Client: The target is the small subunit of the glycerol dehydratase reactivation factor from Thermincola.

Target sequence: MNMEQELERRPVISLLRPRGLDADRKFSKLVSAIKAGMEEESVPWLEGEEEGALSAAELALRGARQSRLGVGIGIDPACSIAVYFNRGENSEPLFLLSADWASEKVARLVGTNAARLVKKIPFKDLAGLGHKQ

Starting minibinder sequence: NEEKRNKEKFYRILREAEEKLKRLEEKTTNEEGKKAIKEAQEALKKYKEEAEKAPSIDEEELKLEILLILMRLMRVLMFQ

Predicted complex (target, then binder):
Amino acid sequence: MNMEQELERRPVISLLRPRGLDADRKFSKLVSAIKAGMEEESVPWLEGEEEGALSAAELALRGARQSRLGVGIGIDPACSIAVYFNRGENSEPLFLLSADWASEKVARLVGTNAARLVKKIPFKDLAGLGHKQ
Amino acid sequence: NEEKRNKEKFYRILREAEEKLKRLEEKTTNEEGKKAIKEAQEALKKYKEEAEKAPSIDEEELKLEILLILMRLMRVLMFQ
């Protein structure tokens, strides 16, 4: 079963990233953190690789269009992160976070709250992450 | 030094957030949305003032808090 067939058969969040950054430790840790956030919320996801110089927003949009849940997450080589929720004709991402935001905790929170968006429950706050306010 | 760089990064993040809120304010017409945007702007102003007064800041904690403000706001605006 290839990824395109899997996306058509089950409702998943689509996480799209550029091809060829597997050796980049910062990038890989951020991708893993986003996945961990979705796993924490028990929402299924699939990771896909895209060729070309697509921005995080473009990757997230493609992911949202492939997702039966209508939610896509994109991360680009600069470690910008975007979340798209497919609401018809809107062309802007729900979130577009520049590289200055990049951290494992931010990436994990992105994954967690993308999953909570799908489940339509309140977003996890800092207290739910074990953070002191 | 490291502390100065952390504050500079935080101010860039804060500026990004303020610019996003301004764009949302320009597009939003309903009263519930306008109120939510104003509340988010006031929260950012509070964090800016606290960062200016503090001898040091926890940049990671502050950006997580700002992200949550933005996430809650976008949920209100999207699901009205």

Consultant: All the structures and binding effects we discuss are computed, not measured.

Client: True or false: Glu16Arg in the starting binder is predicted to favor binding.

Consultant: False; it is predicted to disfavor binding. Glu16, on the binder's first helix, hydrogen bonds to the target's Ser98 and Trp101, though it sits near the like-charged target Asp100. Arginine might seem a better neighbor for that acid, but it finds no lasting contact. Losing the hydrogen bonds probably outweighs any relief from repulsion.

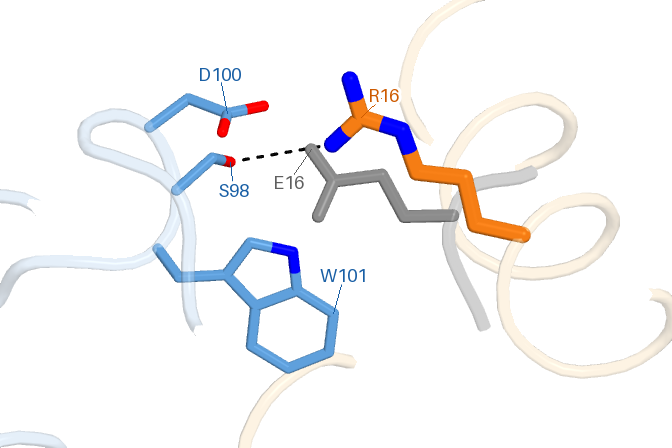
Glu16Arg beside target Ser98, Asp100 and Trp101, with the old side chain gray, the new one orange and target residues blue. Only one of the repeated predictions is pictured each time, with dashes for its possible hydrogen bonds; the text counts only contacts that most of the models share.

Client: Is the binder improved by Arg12Tyr?

Consultant: It appears not; predicted binding worsens sharply. Arg12, also on the first helix, forms a salt bridge with target Asp100, which the uncharged tyrosine only grazes. The binder's Glu16 also loses its bond to target Ser98, so the bridge may steady this whole patch.

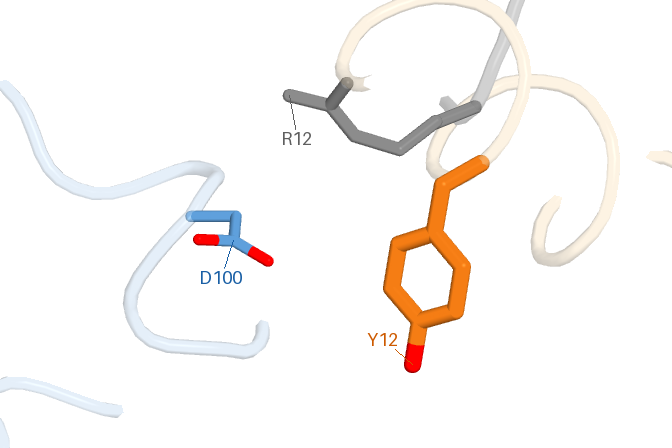
Arg12Tyr with target Asp100.

Client: Rate Leu68Ala + Leu70Ile as positive, negative or null for predicted affinity.

Consultant: Negative, most likely. On the binder's third helix, Leu68 rests against target Leu109, Asp125 and Leu126, and Leu70 against target Trp101. Alanine only brushes Leu109, and isoleucine has no regular partner. Reduced nonpolar packing is a plausible cause, but the blame cannot be divided between them.

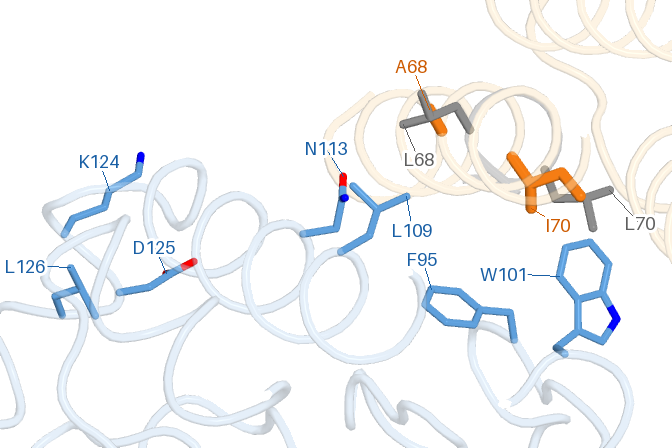
Leu68Ala + Leu70Ile with target residues including Trp101, Leu109, Asp125 and Leu126.

Client: Does Met74Val + Leu77Tyr weaken the modelled interaction?

Consultant: Yes, it is predicted to weaken it greatly. Met74, on the third helix, lies against target Leu94 and Phe95; valine keeps Leu94 but trades Phe95 for Leu117. Leu77 has no consistent contact, whereas tyrosine reaches target Asn90 and Leu94 and hydrogen bonds to the Pro93 backbone. However, the binder shifts and its Glu16 loses target Ser98, so the new contacts may come at the expense of the overall fit.

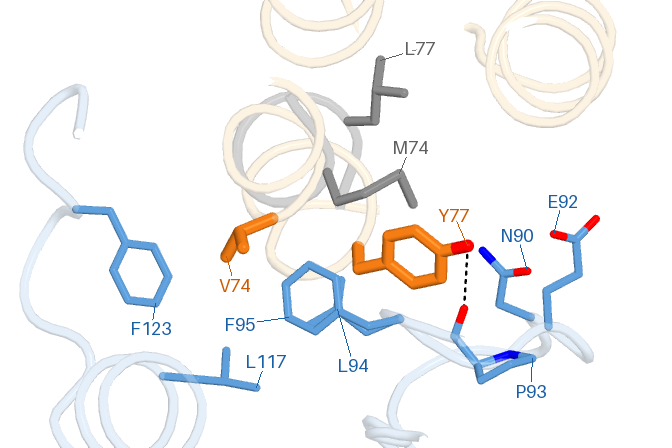
Met74Val + Leu77Tyr with target residues including Asn90, Pro93, Leu94, Phe95 and Leu117.

Client: For the Glu16Arg + Leu64His mutant, which way does predicted binding move?

Consultant: Downward, and steeply. Arg16 again has no stable partner. Leu64, on the third helix, contacts target Lys105, Val106 and Leu126, while histidine contacts Lys105 and Leu109. The binder moves, and its Arg12 loses the bridge to target Asp100. Glu16Arg alone costs less, suggesting that a polar ring at 64 adds to the damage.

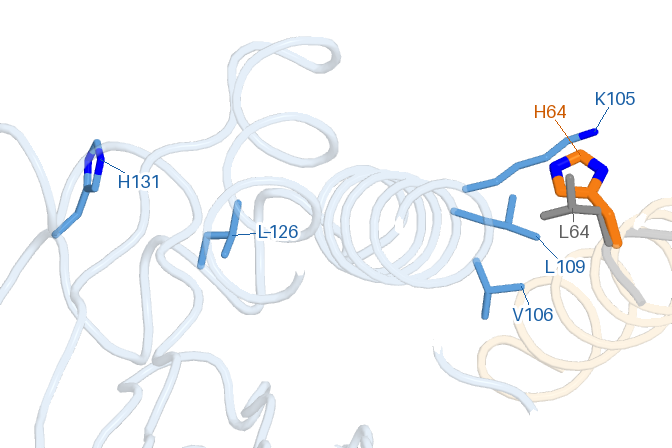
Leu64His with target residues including Lys105, Val106, Leu109 and Leu126.

Client: True or false: Glu16Lys + Leu67Ala would favor binding in the predictions.

Consultant: False; it is predicted to disfavor binding strongly. Lysine, like arginine, forfeits the hydrogen bonds at 16. Leu67, on the third helix, nestles among target Leu97, Trp101, Val106 and Leu109, where alanine hardly reaches even Trp101. The binder's Arg12 salt bridge goes too. Both polar anchoring and hydrophobic filling seem to suffer.

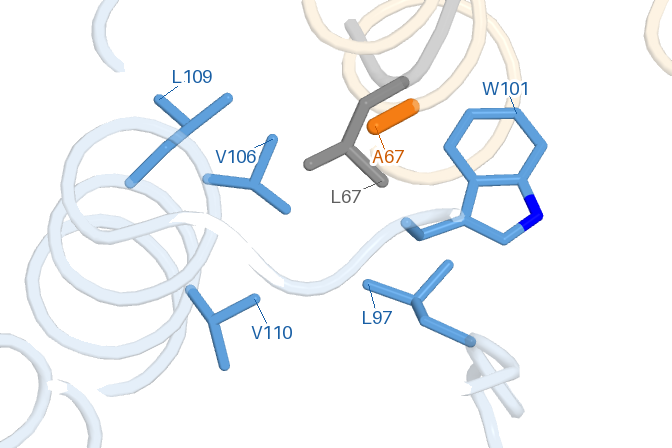
Leu67Ala with target Leu97, Trp101, Val106, Leu109 and Val110.

Client: Is the binder improved by Lys63Ala?

Consultant: It appears so; predicted binding improves. Lys63, on the third helix, hydrogen bonds to the backbone of target Trp101 and leans on Trp101 and Val106. Alanine only skims Trp101, while the binder's Glu60 gains packing against target Ser103. The contacts do not readily explain the gain, though a long, charged side chain may be costly to confine beside nonpolar groups. This mutant replaces the starting design as the current lead.

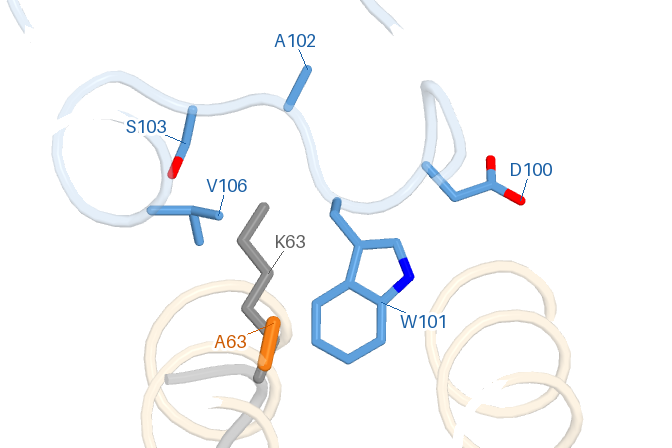
Lys63Ala with target Asp100, Trp101, Ala102, Ser103 and Val106.

Client: On that lead, rate Glu16Tyr + Met74Phe as positive, negative or null for predicted affinity.

Consultant: Strongly negative, most likely. Tyrosine swaps the hydrogen bonds to target Ser98 and Trp101 for one to the Leu96 backbone, and sits against Leu96 and Trp101. Phe74 meets target Phe85, Leu94 and Leu117 but gives up Phe95. Meanwhile the binder's Leu67 loses target Trp101, and its Met71 loses target Leu109 and Val110. The rings may be prying the central packing apart.

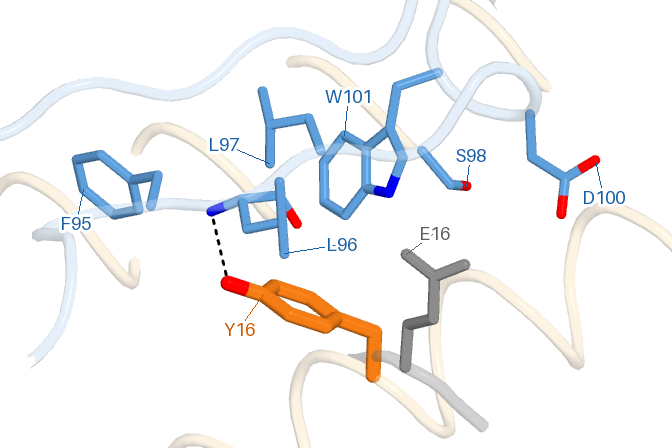
Glu16Tyr with target residues including Leu96, Ser98, Asp100 and Trp101.

Client: Does Glu16Asp weaken the modelled interaction?

Consultant: Yes, it is predicted to weaken it. Aspartate keeps the hydrogen bonds to target Ser98 and Trp101 and remains near Asp100, but the binder's Leu67 loses contact with Trp101. Perhaps the shorter side chain makes those bonds only at some cost to nearby packing. Length seems to matter here as well as chemistry.

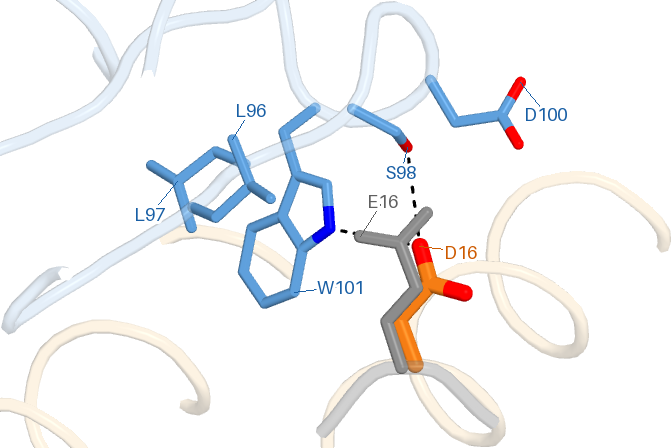
Glu16Asp with target Leu96, Leu97, Ser98, Asp100 and Trp101.

Client: For Leu67Val, what is the direction of any predicted change in binding?

Consultant: Downward: predicted binding deteriorates badly. In the current lead, Leu67 touches target Leu97, Trp101 and Leu109. Valine keeps Leu97 and picks up Phe95 but misses the other two, and the binder's Met74 loses Phe95. Being hydrophobic is apparently not enough; this site seems to need leucine's reach, which also fits the mutant carrying alanine here.

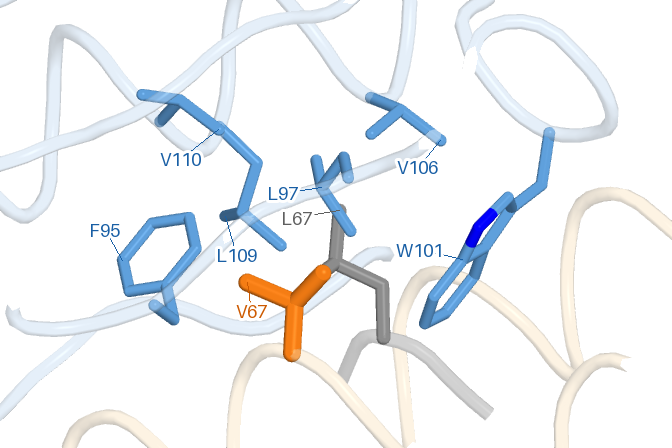
Leu67Val with target residues including Phe95, Leu97, Trp101 and Leu109.

Client: True or false: relative to the current lead, Lys9Arg + Leu64Val is predicted to favor binding.

Consultant: True; predicted binding improves. Lys9, on the first helix, simply rests against target Asp100. Arginine, with its branched set of donors, keeps that contact and adds hydrogen bonds to the backbone of target Asp100 and Ala102. Valine at 64 retains target Lys105 but releases Val106, and the binder's Leu67 gains target Phe95. The new bonds are an attractive explanation, but neither substitution is tested alone. Both join Lys63Ala in the current lead.

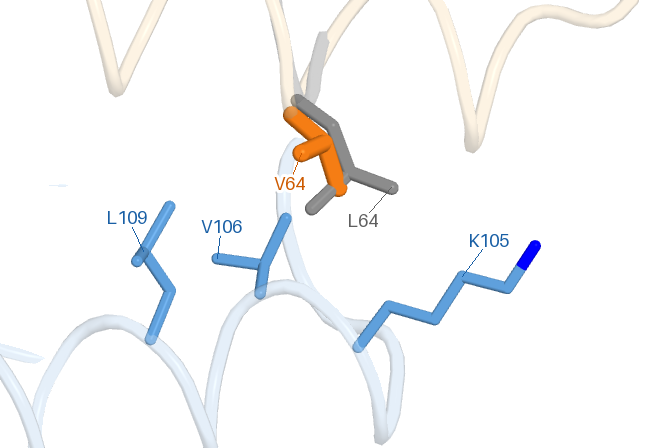
Leu64Val with target Lys105, Val106 and Leu109.

Client: Is this binder improved by Leu70Phe?

Consultant: It appears not; predicted binding falls a long way. Leu70 now only lightly touches target Phe95 and Trp101, and phenylalanine makes no dependable contact. The binder repositions, its Arg9 losing the bond to the target's Asp100 backbone and its Glu16 those to target Ser98 and Trp101. The ring may disturb how the binder's helices sit together.

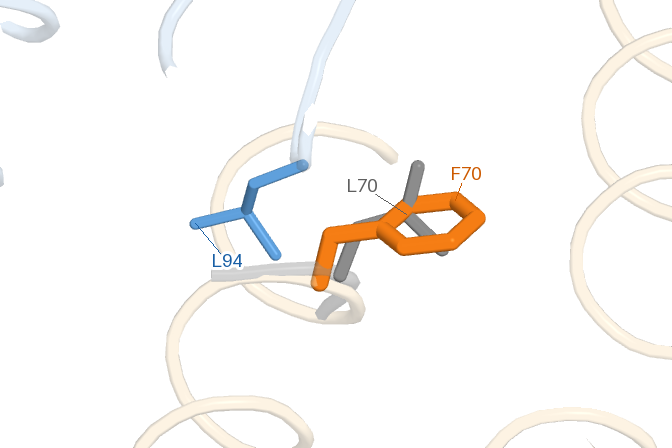
Leu70Phe near target Leu94, with the old binder laid onto the new pose.

Client: Rate Arg23His + Met71Gln as positive, negative or null for predicted affinity.

Consultant: Null, most likely. On the first helix, Arg23's salt bridge with target Glu92 becomes a hydrogen bond and packing from histidine. On the third, Met71 contacts target Phe95, Leu109, Val110 and Asn113; the similarly sized glutamine keeps all but Val110 and hydrogen bonds to the Leu109 backbone. Each may be a fair trade, or their effects may cancel. Neither is carried forward.

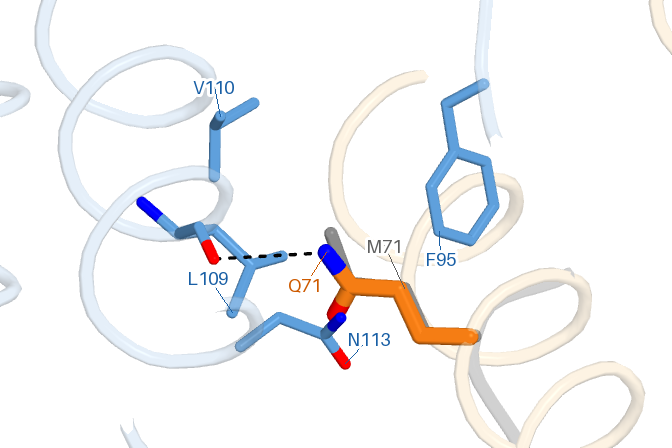
Met71Gln with target Phe95, Leu109, Val110 and Asn113.

Client: Does Glu60Ser weaken the modelled interaction?

Consultant: No, the predicted interaction is essentially unaffected. Glu60, on the third helix, touches target Ser103, and the smaller serine makes no regular contact. That touch seems to contribute little. The current lead keeps Glu60.

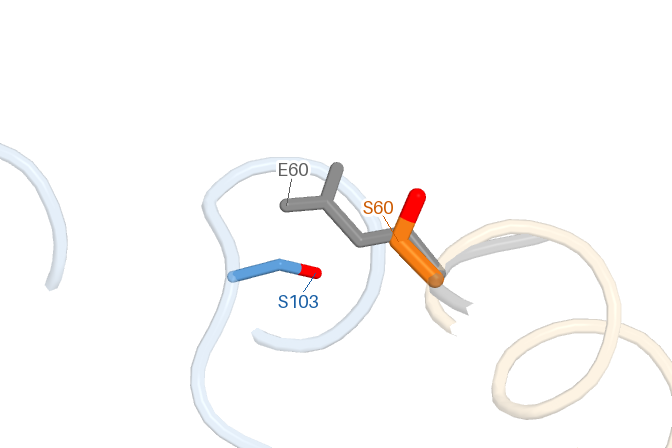
Glu60Ser with target Ser103.

Client: For the Glu60Tyr + Leu70Phe mutant, which way does predicted binding move?

Consultant: Downward, by a wide margin. Glu60 borders target Ser103 and Leu70 skims target Phe95 and Trp101, but with both rings present the binder cannot be placed reliably, so new contacts are unknown. Leu70Phe is very damaging alone, which leaves the tyrosine's role open.

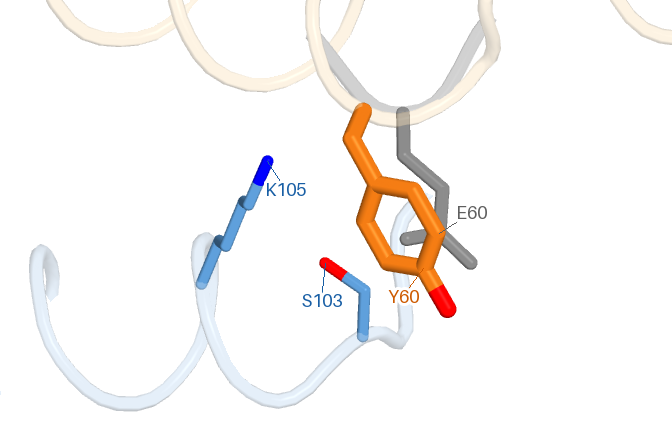
Glu60Tyr near target Ser103 and Lys105, with the mutant laid onto the earlier design's pose.

Client: True or false: Arg75His is predicted to favor binding.

Consultant: False; predicted binding is about the same. Arg75, on the third helix, sits near the like-charged target Arg116, while histidine rests against target Lys120. Easing that repulsion brings no evident benefit, so it is probably mild. The current lead keeps Arg75.

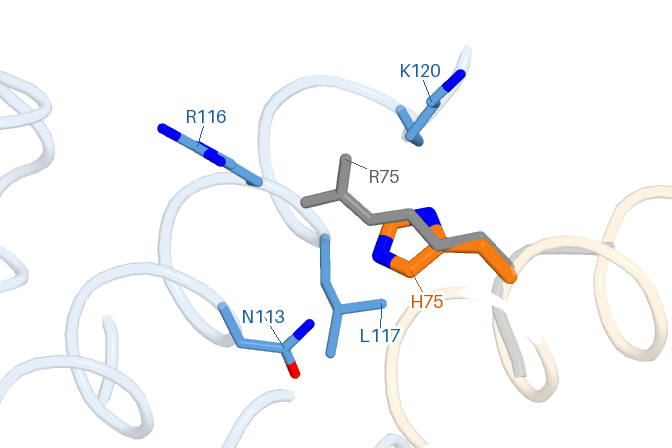
Arg75His with target Asn113, Arg116, Leu117 and Lys120.

Client: Is the binder improved by Arg12Thr + Val64Phe?

Consultant: It appears not; predicted binding is much worse, and no trustworthy arrangement of the complex emerges. Threonine cannot reproduce Arg12's salt bridge with target Asp100, and phenylalanine adds bulk where Val64 meets target Lys105. Either could be responsible, though Arg12Tyr already suggests the bridge matters.

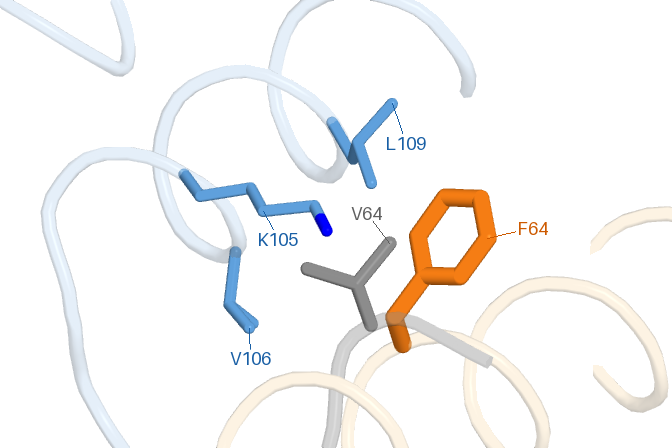
Val64Phe with target Lys105, Val106 and Leu109.

Client: Rate Lys27Arg + Glu60Tyr as positive, negative or null for predicted affinity.

Consultant: Strongly negative, most likely. Lys27, on the first helix, forms a salt bridge with target Glu92, and Glu60 touches target Ser103. The mutant's placement is too uncertain for contacts to explain the drop. Arginine preserves the charge, and both mutants carrying Tyr60 fare badly, so the ring is suspect, but it is never tested alone.

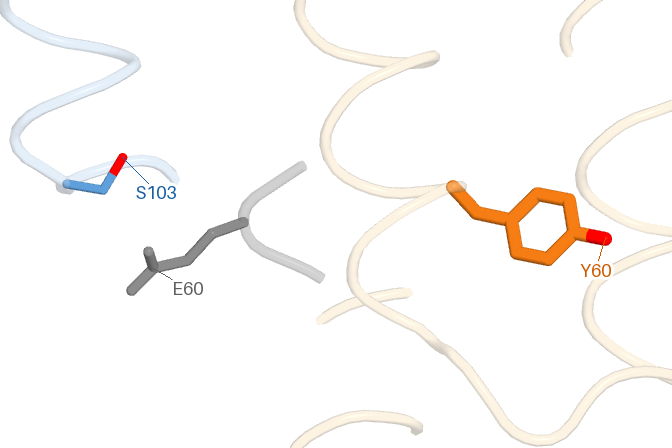
Glu60Tyr near target Ser103, with the mutant laid onto the earlier design's pose.

Client: Which design comes out best overall?

Consultant: The one carrying Lys9Arg + Lys63Ala + Leu64Val. It is predicted to bind far better than the starting design, with a confidently modelled interface.

Final sequence: NEEKRNKERFYRILREAEEKLKRLEEKTTNEEGKKAIKEAQEALKKYKEEAEKAPSIDEEELAVEILLILMRLMRVLMFQ

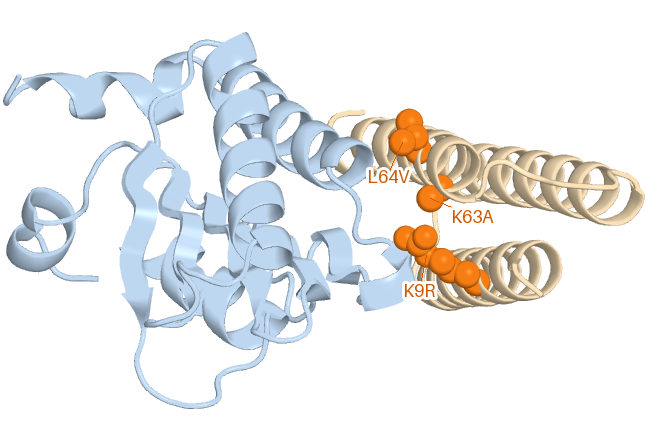
The whole final complex, with the target pale blue, the binder pale orange and side chains that differ from the start as orange spheres.

Client: What does this target want from a binder?

Consultant: The predictions favor a polar anchor beside a closely fitted hydrophobic patch. On the binder's first helix, that means Arg12 pairing with target Asp100 and Glu16 hydrogen bonding to target Ser98 and Trp101. Arg9 adds backbone hydrogen bonds nearby, and the binder's Arg23 and Lys27 complement target Glu92.

On the third helix, they favor Leu67 against target Phe95, Leu97, Trp101 and Leu109, flanked by the binder's Leu68, Met71, Met74 and Met78, whose contacts extend to target Phe85 and Leu94. Alanine suits binder position 63, and valine works at 64 alongside Arg9. Serine at 60, histidine at 75, and histidine at 23 together with glutamine at 71 are tolerated without gain.

They argue against removing the charge at binder position 12, shortening Glu16 or reversing its charge, shrinking Leu67, and putting phenylalanine at 70. Rings at 16, 60, 64, 74 and 77 also warrant caution, although those appear only in combinations. Preserving the fit of both helices seems to matter more than adding contacts.